# A minibinder against a plant aminotransferase domain

The starting design is a 63-residue minibinder directed at an aminotransferase class I/classII large domain-containing protein from Mesangiospermae.

Target: MDETIKFYKENTDIIVDTFKSLGFDVYGGRNAPYVWVHFPGRSSWDVFAEILEKAHVVTTPGSGFGPAGEGFVRVSAFGHRANIKEAAKRIKQLYR

Starting design: MKLEEMYERVRELSKELGSDLVPVKAFASGDGETIYLVFFDLDENKYFVLSSDGEVFEAIVLI

Predicted structure:
Amino acid sequence: MDETIKFYKENTDIIVDTFKSLGFDVYGGRNAPYVWVHFPGRSSWDVFAEILEKAHVVTTPGSGFGPAGEGFVRVSAFGHRANIKEAAKRIKQLYR
Amino acid sequence: MKLEEMYERVRELSKELGSDLVPVKAFASGDGETIYLVFFDLDENKYFVLSSDGEVFEAIVLI
């Protein structure tokens, strides 16, 4: 379990740093390579759709995990670093 | 377009392109007006999304 987090730590850091630089509150990335990003006052599904449609990046709407996940999206750090970097670039452009 | 029709559309695209397209996951918008079907092209090693309004685009999948 801890070895998986080490392997994806750089990907996780890219995602976390991206959203923090844009002023978002971020959580997770410690026990699993999943980062939770809070979008205050916005529906999880609306944010999911915005990122998908405008950046062509598929995330997971937090409301799918129950009411406590409303207003969040979950971003996976699983994947090739080049894809993580490209997604981060698109997200910076979307929310700059 | 309804989800069943979207699965059929992916099968049609597979025939048109001559590519093996595999549905992966479906999402609905919060209001239910839009459905997104994520699929993977086995020949190109790329993810695509079909929206219920008929748009298709390549996507990065971080789910």
């Amino acid at each position: 379990m801890d070895e998986t987090i080490k392997f994806y730590k750089e990907n996780t850091d890219i995602i976390v740093d991206t959203f923090k630089s844009l002023g978002f509150d971020v959580y997770g990335g410690r026990n699993a390579p999943y980062v939770w990003v809070h979008f205050p006052g916005r529906s999880s599904w609306d944010v999911f759709a915005e990122i998908l449609e405008k950046a062509h990046v598929v995330t997971t709407p937090g409301s799918g995990f129950g009411p406590a996940g409303e207003g969040f999206v979950r971003v996976s750090a699983f994947g090739h670093r080049a894809n993580i970097k490209e997604a981060a670039k698109r997200i910076k452009q979307l929310y700059r | 377009m309804k989800l069943e029709e979207m699965y059929e559309r992916v099968r049609e695209l597979s025939k048109e392109l001559g590519s093996d397209l595999v549905p992966v996951k479906a999402f609905a918008s919060g209001d239910g007006e839009t459905i997104y079907l994520v699929f993977f092209d086995l020949d190109e090693n790329k993810y695509f999304v079909l929206s219920s309004d008929g748009e298709v685009f390549e996507a990065i999948v971080l789910i």

All structures and outcomes here are computed, not measured, and real binding may differ.

The binder lays its strands against the target, with its Phe27, Tyr36, Val38 and Phe57 covering a largely hydrophobic patch that includes target Trp45, Phe48, Leu52 and Val58. Its C-terminal tail, Ile60 to Ile63, follows a target loop and forms backbone hydrogen bonds with target His56, Val58 and Ser76. This design is the first running best.

## F27Y

Under F27Y, predicted affinity hardly moves, and the substitution is not kept. Binder Phe27, on the first strand, rests against target Trp45, Phe48, Val58 and Pro61. Tyrosine loses only Pro61, so the aromatic ring seems to preserve enough packing in this setting.

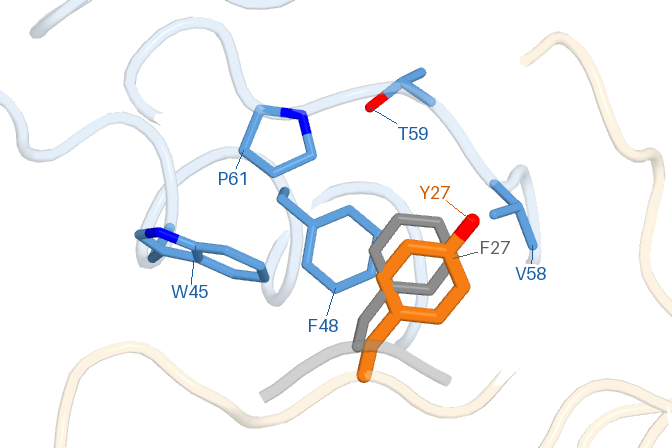
F27Y beside target Trp45, Phe48, Val58 and Pro61, with the old side chain gray, the new one orange and target residues blue. Throughout, dashed lines are the polar contacts of just the one model drawn; the text follows the consensus of the predictions, so the two can differ.

## L62D

Computationally, the design carrying L62D binds far less favorably than the running best. Binder Leu62 nestles among target Val57, Val75, Ser76 and Ile84, while its backbone bonds to Val58 and Ser76. With aspartate the binder cannot be placed reliably, plausibly because burying a charge among mostly nonpolar groups is costly.

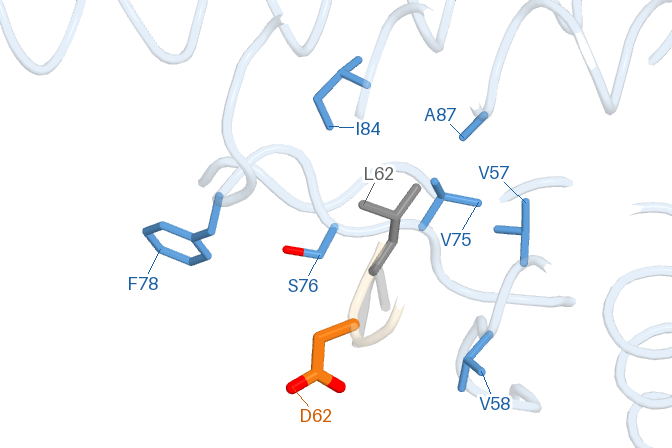
L62D with target Val57, Val75, Ser76 and Ile84.

## I60S/L62N

The I60S/L62N change is predicted to hurt binding severely. Binder Ile60 lies against target Asn83, Glu86, Ala87 and Arg90, on the helix that binder Leu62 also reaches. Making both side chains polar leaves no dependable bound arrangement. Lost hydrophobic packing is a likely cause, although the two effects cannot be separated.

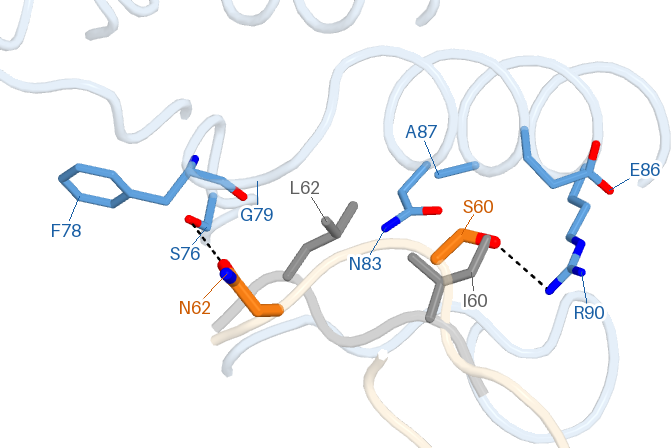
I60S/L62N with target Ser76, Asn83, Glu86, Ala87 and Arg90.

## A28Y/V38S

With A28Y/V38S, the binder's modelled hold loosens. Binder position 28 only grazes target Trp45, whether alanine or tyrosine. On the second strand, serine gives up the contact binder Val38 makes with target Val58, and binder Phe27 leaves target Pro61. These losses may outweigh a new hydrogen bond from the binder's Ile63 backbone to target Arg74, but neither substitution is tested alone.

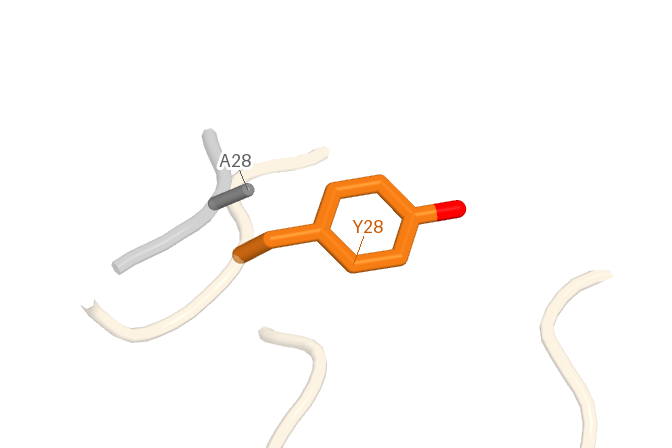
A28Y, with no target residue near enough to be drawn.

## V61I

V61I appears, in the prediction, to compromise binding. Either side chain at this tail position touches target Val58, but with isoleucine, binder Phe27, Val38 and Leu62 lose target Pro61, Val58 and Ile84, respectively. Even one added carbon may change how the binder sits.

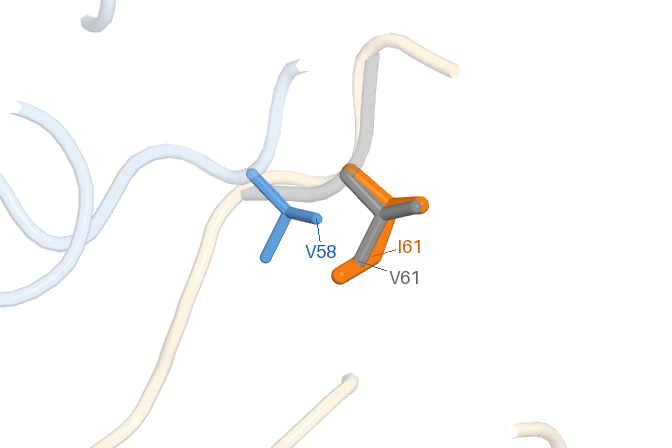
V61I with target Val58.

## F27I/V61E

Under F27I/V61E, computed affinity moves downward. Binder Ile27 retains only target Phe48 from the ring's former partners, and binder Glu61 scarcely reaches target Val58. Binder Val38, Leu62 and Ile63 also shed contacts. Both the missing ring and the charge beside a nonpolar residue could contribute.

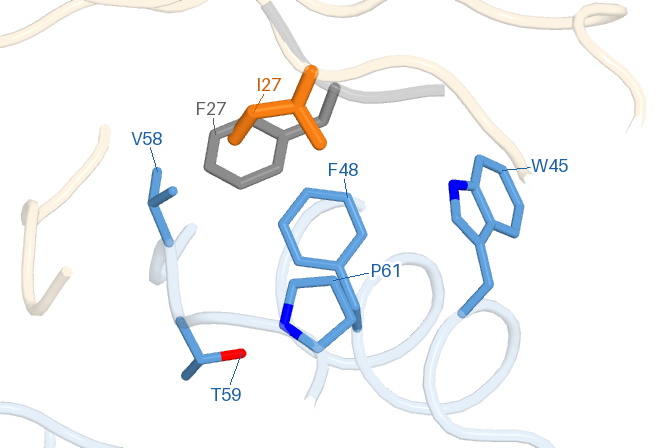
F27I with target Trp45, Phe48, Val58 and Pro61.

## Y36K

In computed binding, Y36K compares unfavorably with the running best. Binder Tyr36, on the second strand, covers target Phe48, Leu52 and Glu53 and hydrogen bonds to the glutamate. Lysine merely brushes Leu52 and Glu53, and binder Phe27 and Val38 lose packing too. A complementary charge seems a poor replacement for a broad ring with a hydroxyl.

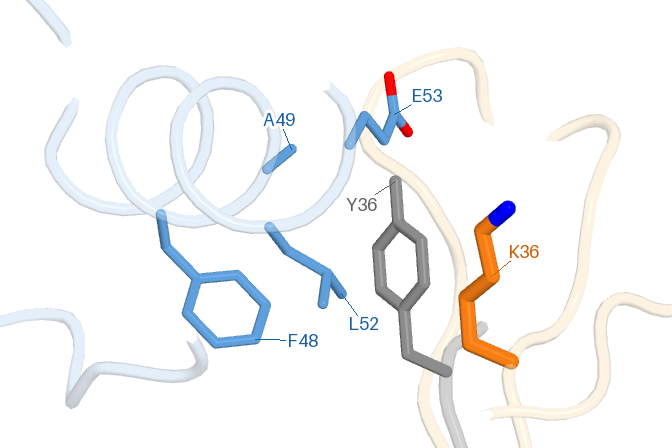
Y36K with target Phe48, Ala49, Leu52 and Glu53.

## A59L

The A59L change is expected to hurt binding. Binder Ala59, at the base of the tail, makes only glancing contact with target His56 and Val58. Leucine might crowd this junction, but the resulting complex is too uncertain to show how.

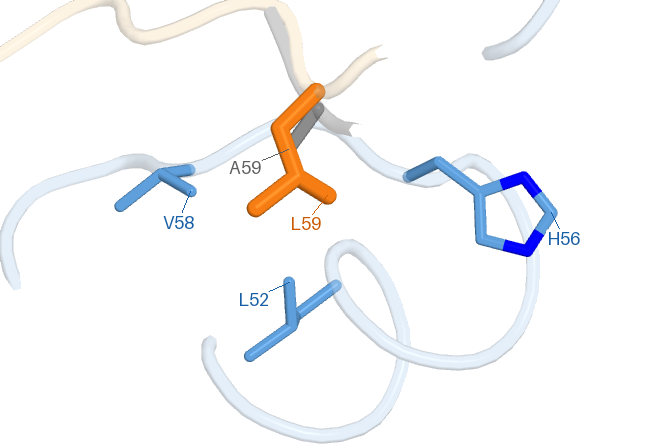
A59L with target Leu52, His56 and Val58.

## Y36F/L62K

With Y36F/L62K, the predicted hold loosens greatly, and no reliable binding mode emerges. Phenylalanine lacks the hydroxyl that can bond to target Glu53, while lysine brings a charge toward target Val57 and Val75. The result resembles the other polar replacements of binder Leu62, though the share due to Y36F is unknown.

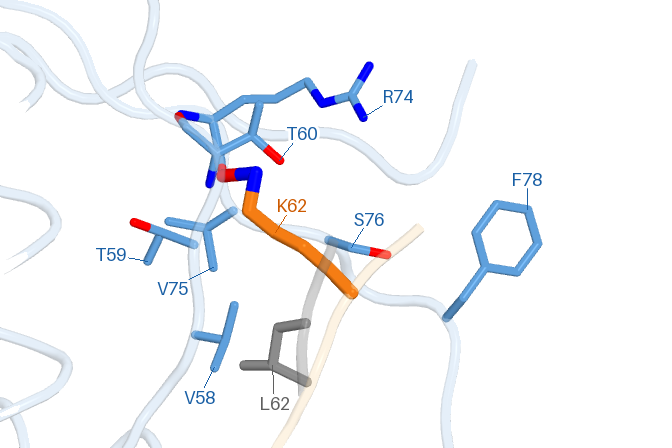
L62K with target Val58, Arg74, Val75, Ser76 and Phe78.

## S14G/S19T

S14G/S19T appears neutral for modelled binding and is not carried forward. Binder position 14 lies in the first helix and position 19 in a loop. Neither has a lasting contact with the target before or after, which probably explains the tolerance.

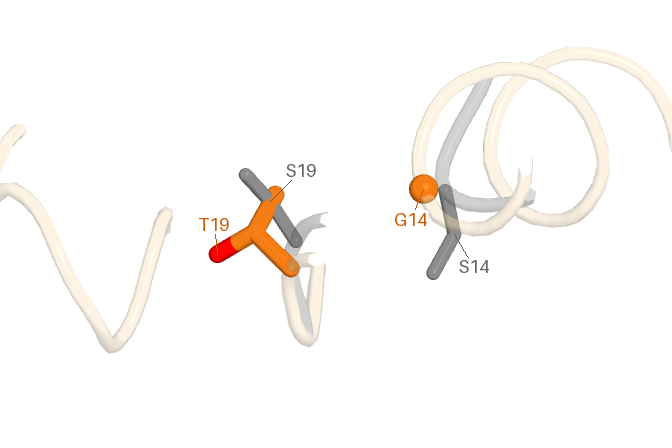
S14G/S19T, with no target residue close enough to be shown.

## E58S

Under E58S, predicted affinity stays about level, and the starting design remains the running best. On the binder's fourth strand, glutamate and serine alike only skim target His56. The backbone of binder Ile63 gains a hydrogen bond to target Arg74, apparently too little to matter by itself.

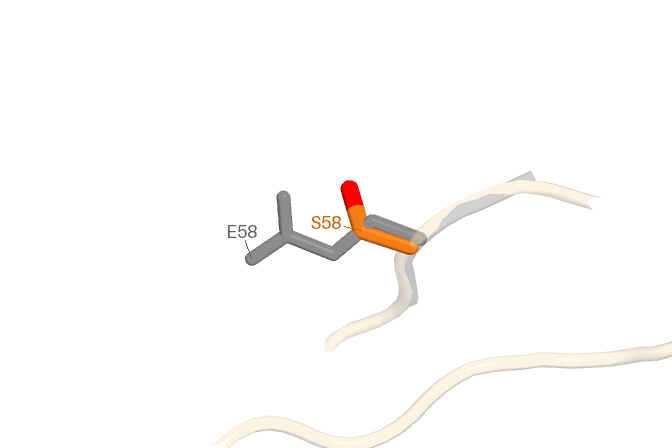
E58S, with no target residue within drawing distance.

## Y36K/V61M

Computationally, the design carrying Y36K/V61M binds less favorably than the running best. Binder Lys36 again makes only faint contact with target Leu52 and Glu53, and binder Phe27 and Val38 suffer the same losses as under Y36K alone. Binder Met61 keeps target Val58 and binder Leu62 gains target Ala87, but neither seems to compensate.

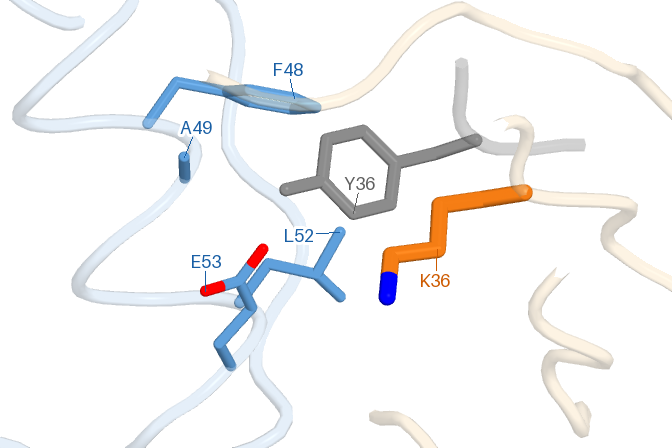
Y36K, from Y36K/V61M, with target Phe48, Leu52 and Glu53.

## V61W

The V61W change is predicted to hurt binding badly. Binder Val61 sits against target Val58, whereas tryptophan leaves the binder without a well-defined placement. Together with V61I, this suggests a site with little tolerance for anything larger than valine.

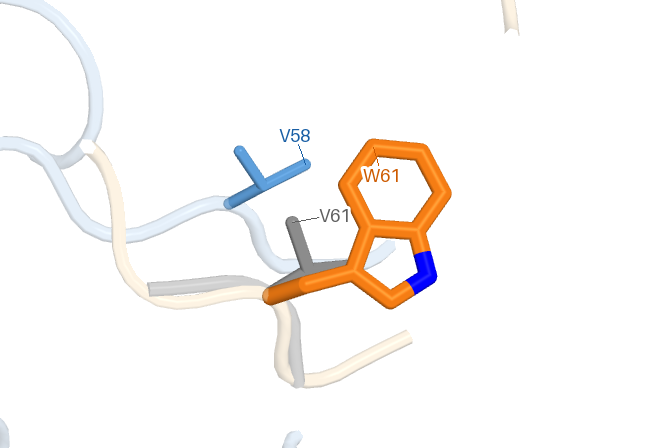
V61W with target Val58.

## I63Y

With I63Y, the modelled hold tightens greatly, and this design becomes the running best. The binder's terminal Ile63 leans on target Val58 and Thr59. Tyrosine stays against Val58 and adds backbone hydrogen bonds with target Val58, Thr60 and Arg74. Farther away, binder Ser29, Thr34 and Tyr36 all come to rest on target Trp45.

Because the new bonds involve the backbone, tyrosine may act by settling the tail and reseating the binder more than through any bond from its hydroxyl.

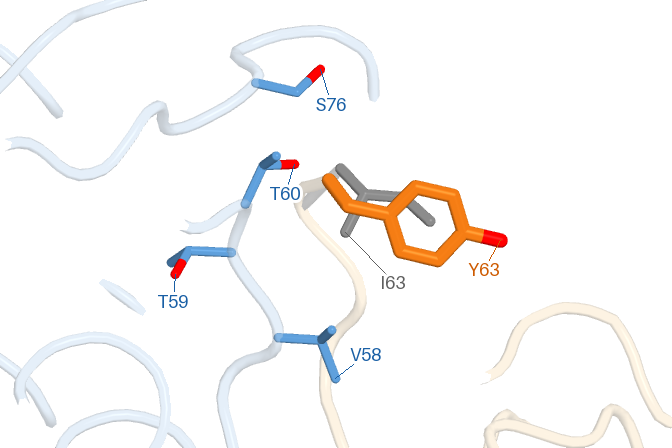
I63Y with target Val58, Thr59, Thr60 and Ser76.

## V38F

Added to I63Y, V38F appears to compromise predicted binding severely. Binder Val38 now only grazes target Val58, and phenylalanine reaches both it and Leu52. Binder Tyr63 also gains target Thr59. However, binder Phe27 loses target Val58 and Pro61, and binder Ser29 loses target Trp45. The larger ring may make its own contacts by wedging its neighbors away.

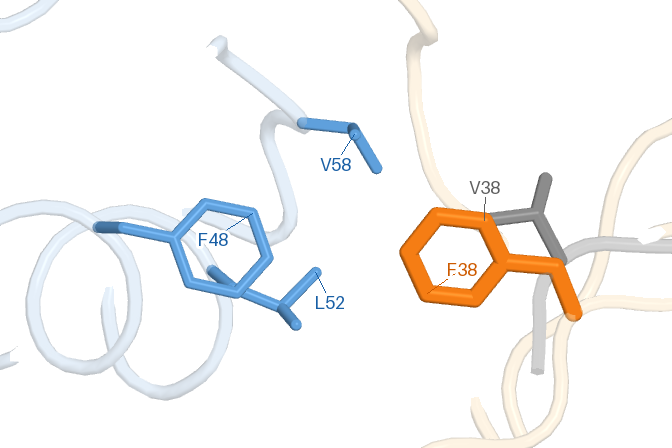
V38F with target Phe48, Leu52 and Val58.

## F27Y in the presence of I63Y

Under F27Y, the computed affinity of the running best moves sharply downward. Tyrosine again keeps target Trp45, Phe48 and Val58 and loses Pro61, but now binder Ser29, Thr34 and Tyr36 also part from target Trp45. A substitution that is neutral in the starting design may be costly here because it undoes packing gained with I63Y.

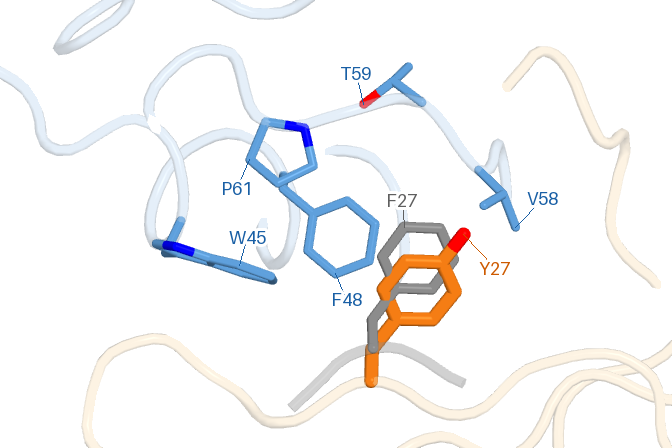
F27Y in the I63Y design, with target Trp45, Phe48, Val58 and Pro61.

## S29N/L42K

Computationally, the design carrying S29N/L42K binds more favorably than the running best, and both substitutions are kept. Both lie in binder loops. Asn29 meets target Trp45 as serine does, while position 42 has no persistent target contact as leucine or lysine. The contacts do not explain the gain, and neither substitution can be credited alone.

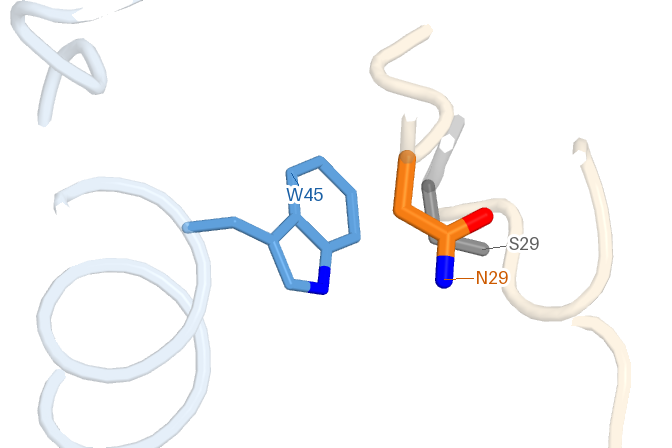
S29N with target Trp45.

## The S29N/L42K/I63Y design

The best design overall carries S29N/L42K/I63Y. It is predicted to bind far better than the starting design, through a confidently modelled interface.

Final design: MKLEEMYERVRELSKELGSDLVPVKAFANGDGETIYLVFFDKDENKYFVLSSDGEVFEAIVLY

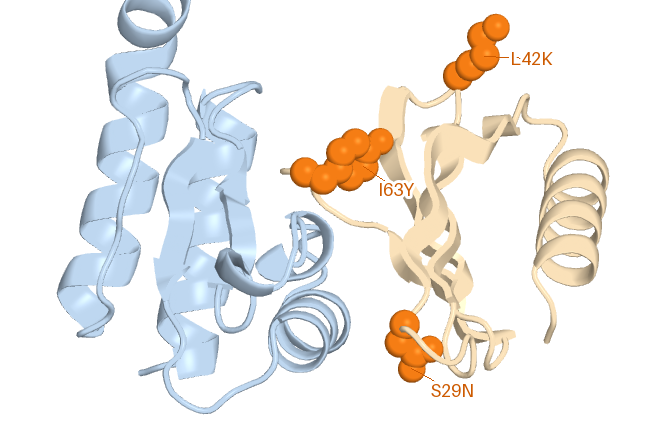
The whole final complex, with the target pale blue, the binder pale orange and the S29N/L42K/I63Y side chains as orange spheres.

## What this target wants from a binder

The predictions favor a tail whose backbone bonds to target His56, Val58, Thr60, Arg74 and Ser76. Along that tail, they favor hydrophobic Ile60 and Leu62, compact Ala59 and Val61, and Tyr63, the only single substitution to bring a gain.

On the binder's strands, the preferred residues are Phe27 against the target's Trp45 and Phe48, Tyr36 with its ring on the same helix and a hydrogen bond to target Glu53, and a modest nonpolar Val38. Binder Asn29 and Thr34 complete the packing around target Trp45, though the benefit of Asn29 is seen only alongside binder Lys42.

The predictions argue against polar or charged residues at binder position 62, lysine at 36, added bulk at 38, 59 or 61, and tyrosine at 27 once Tyr63 is present. They favor side chains that fit their own site while leaving the neighboring contacts intact.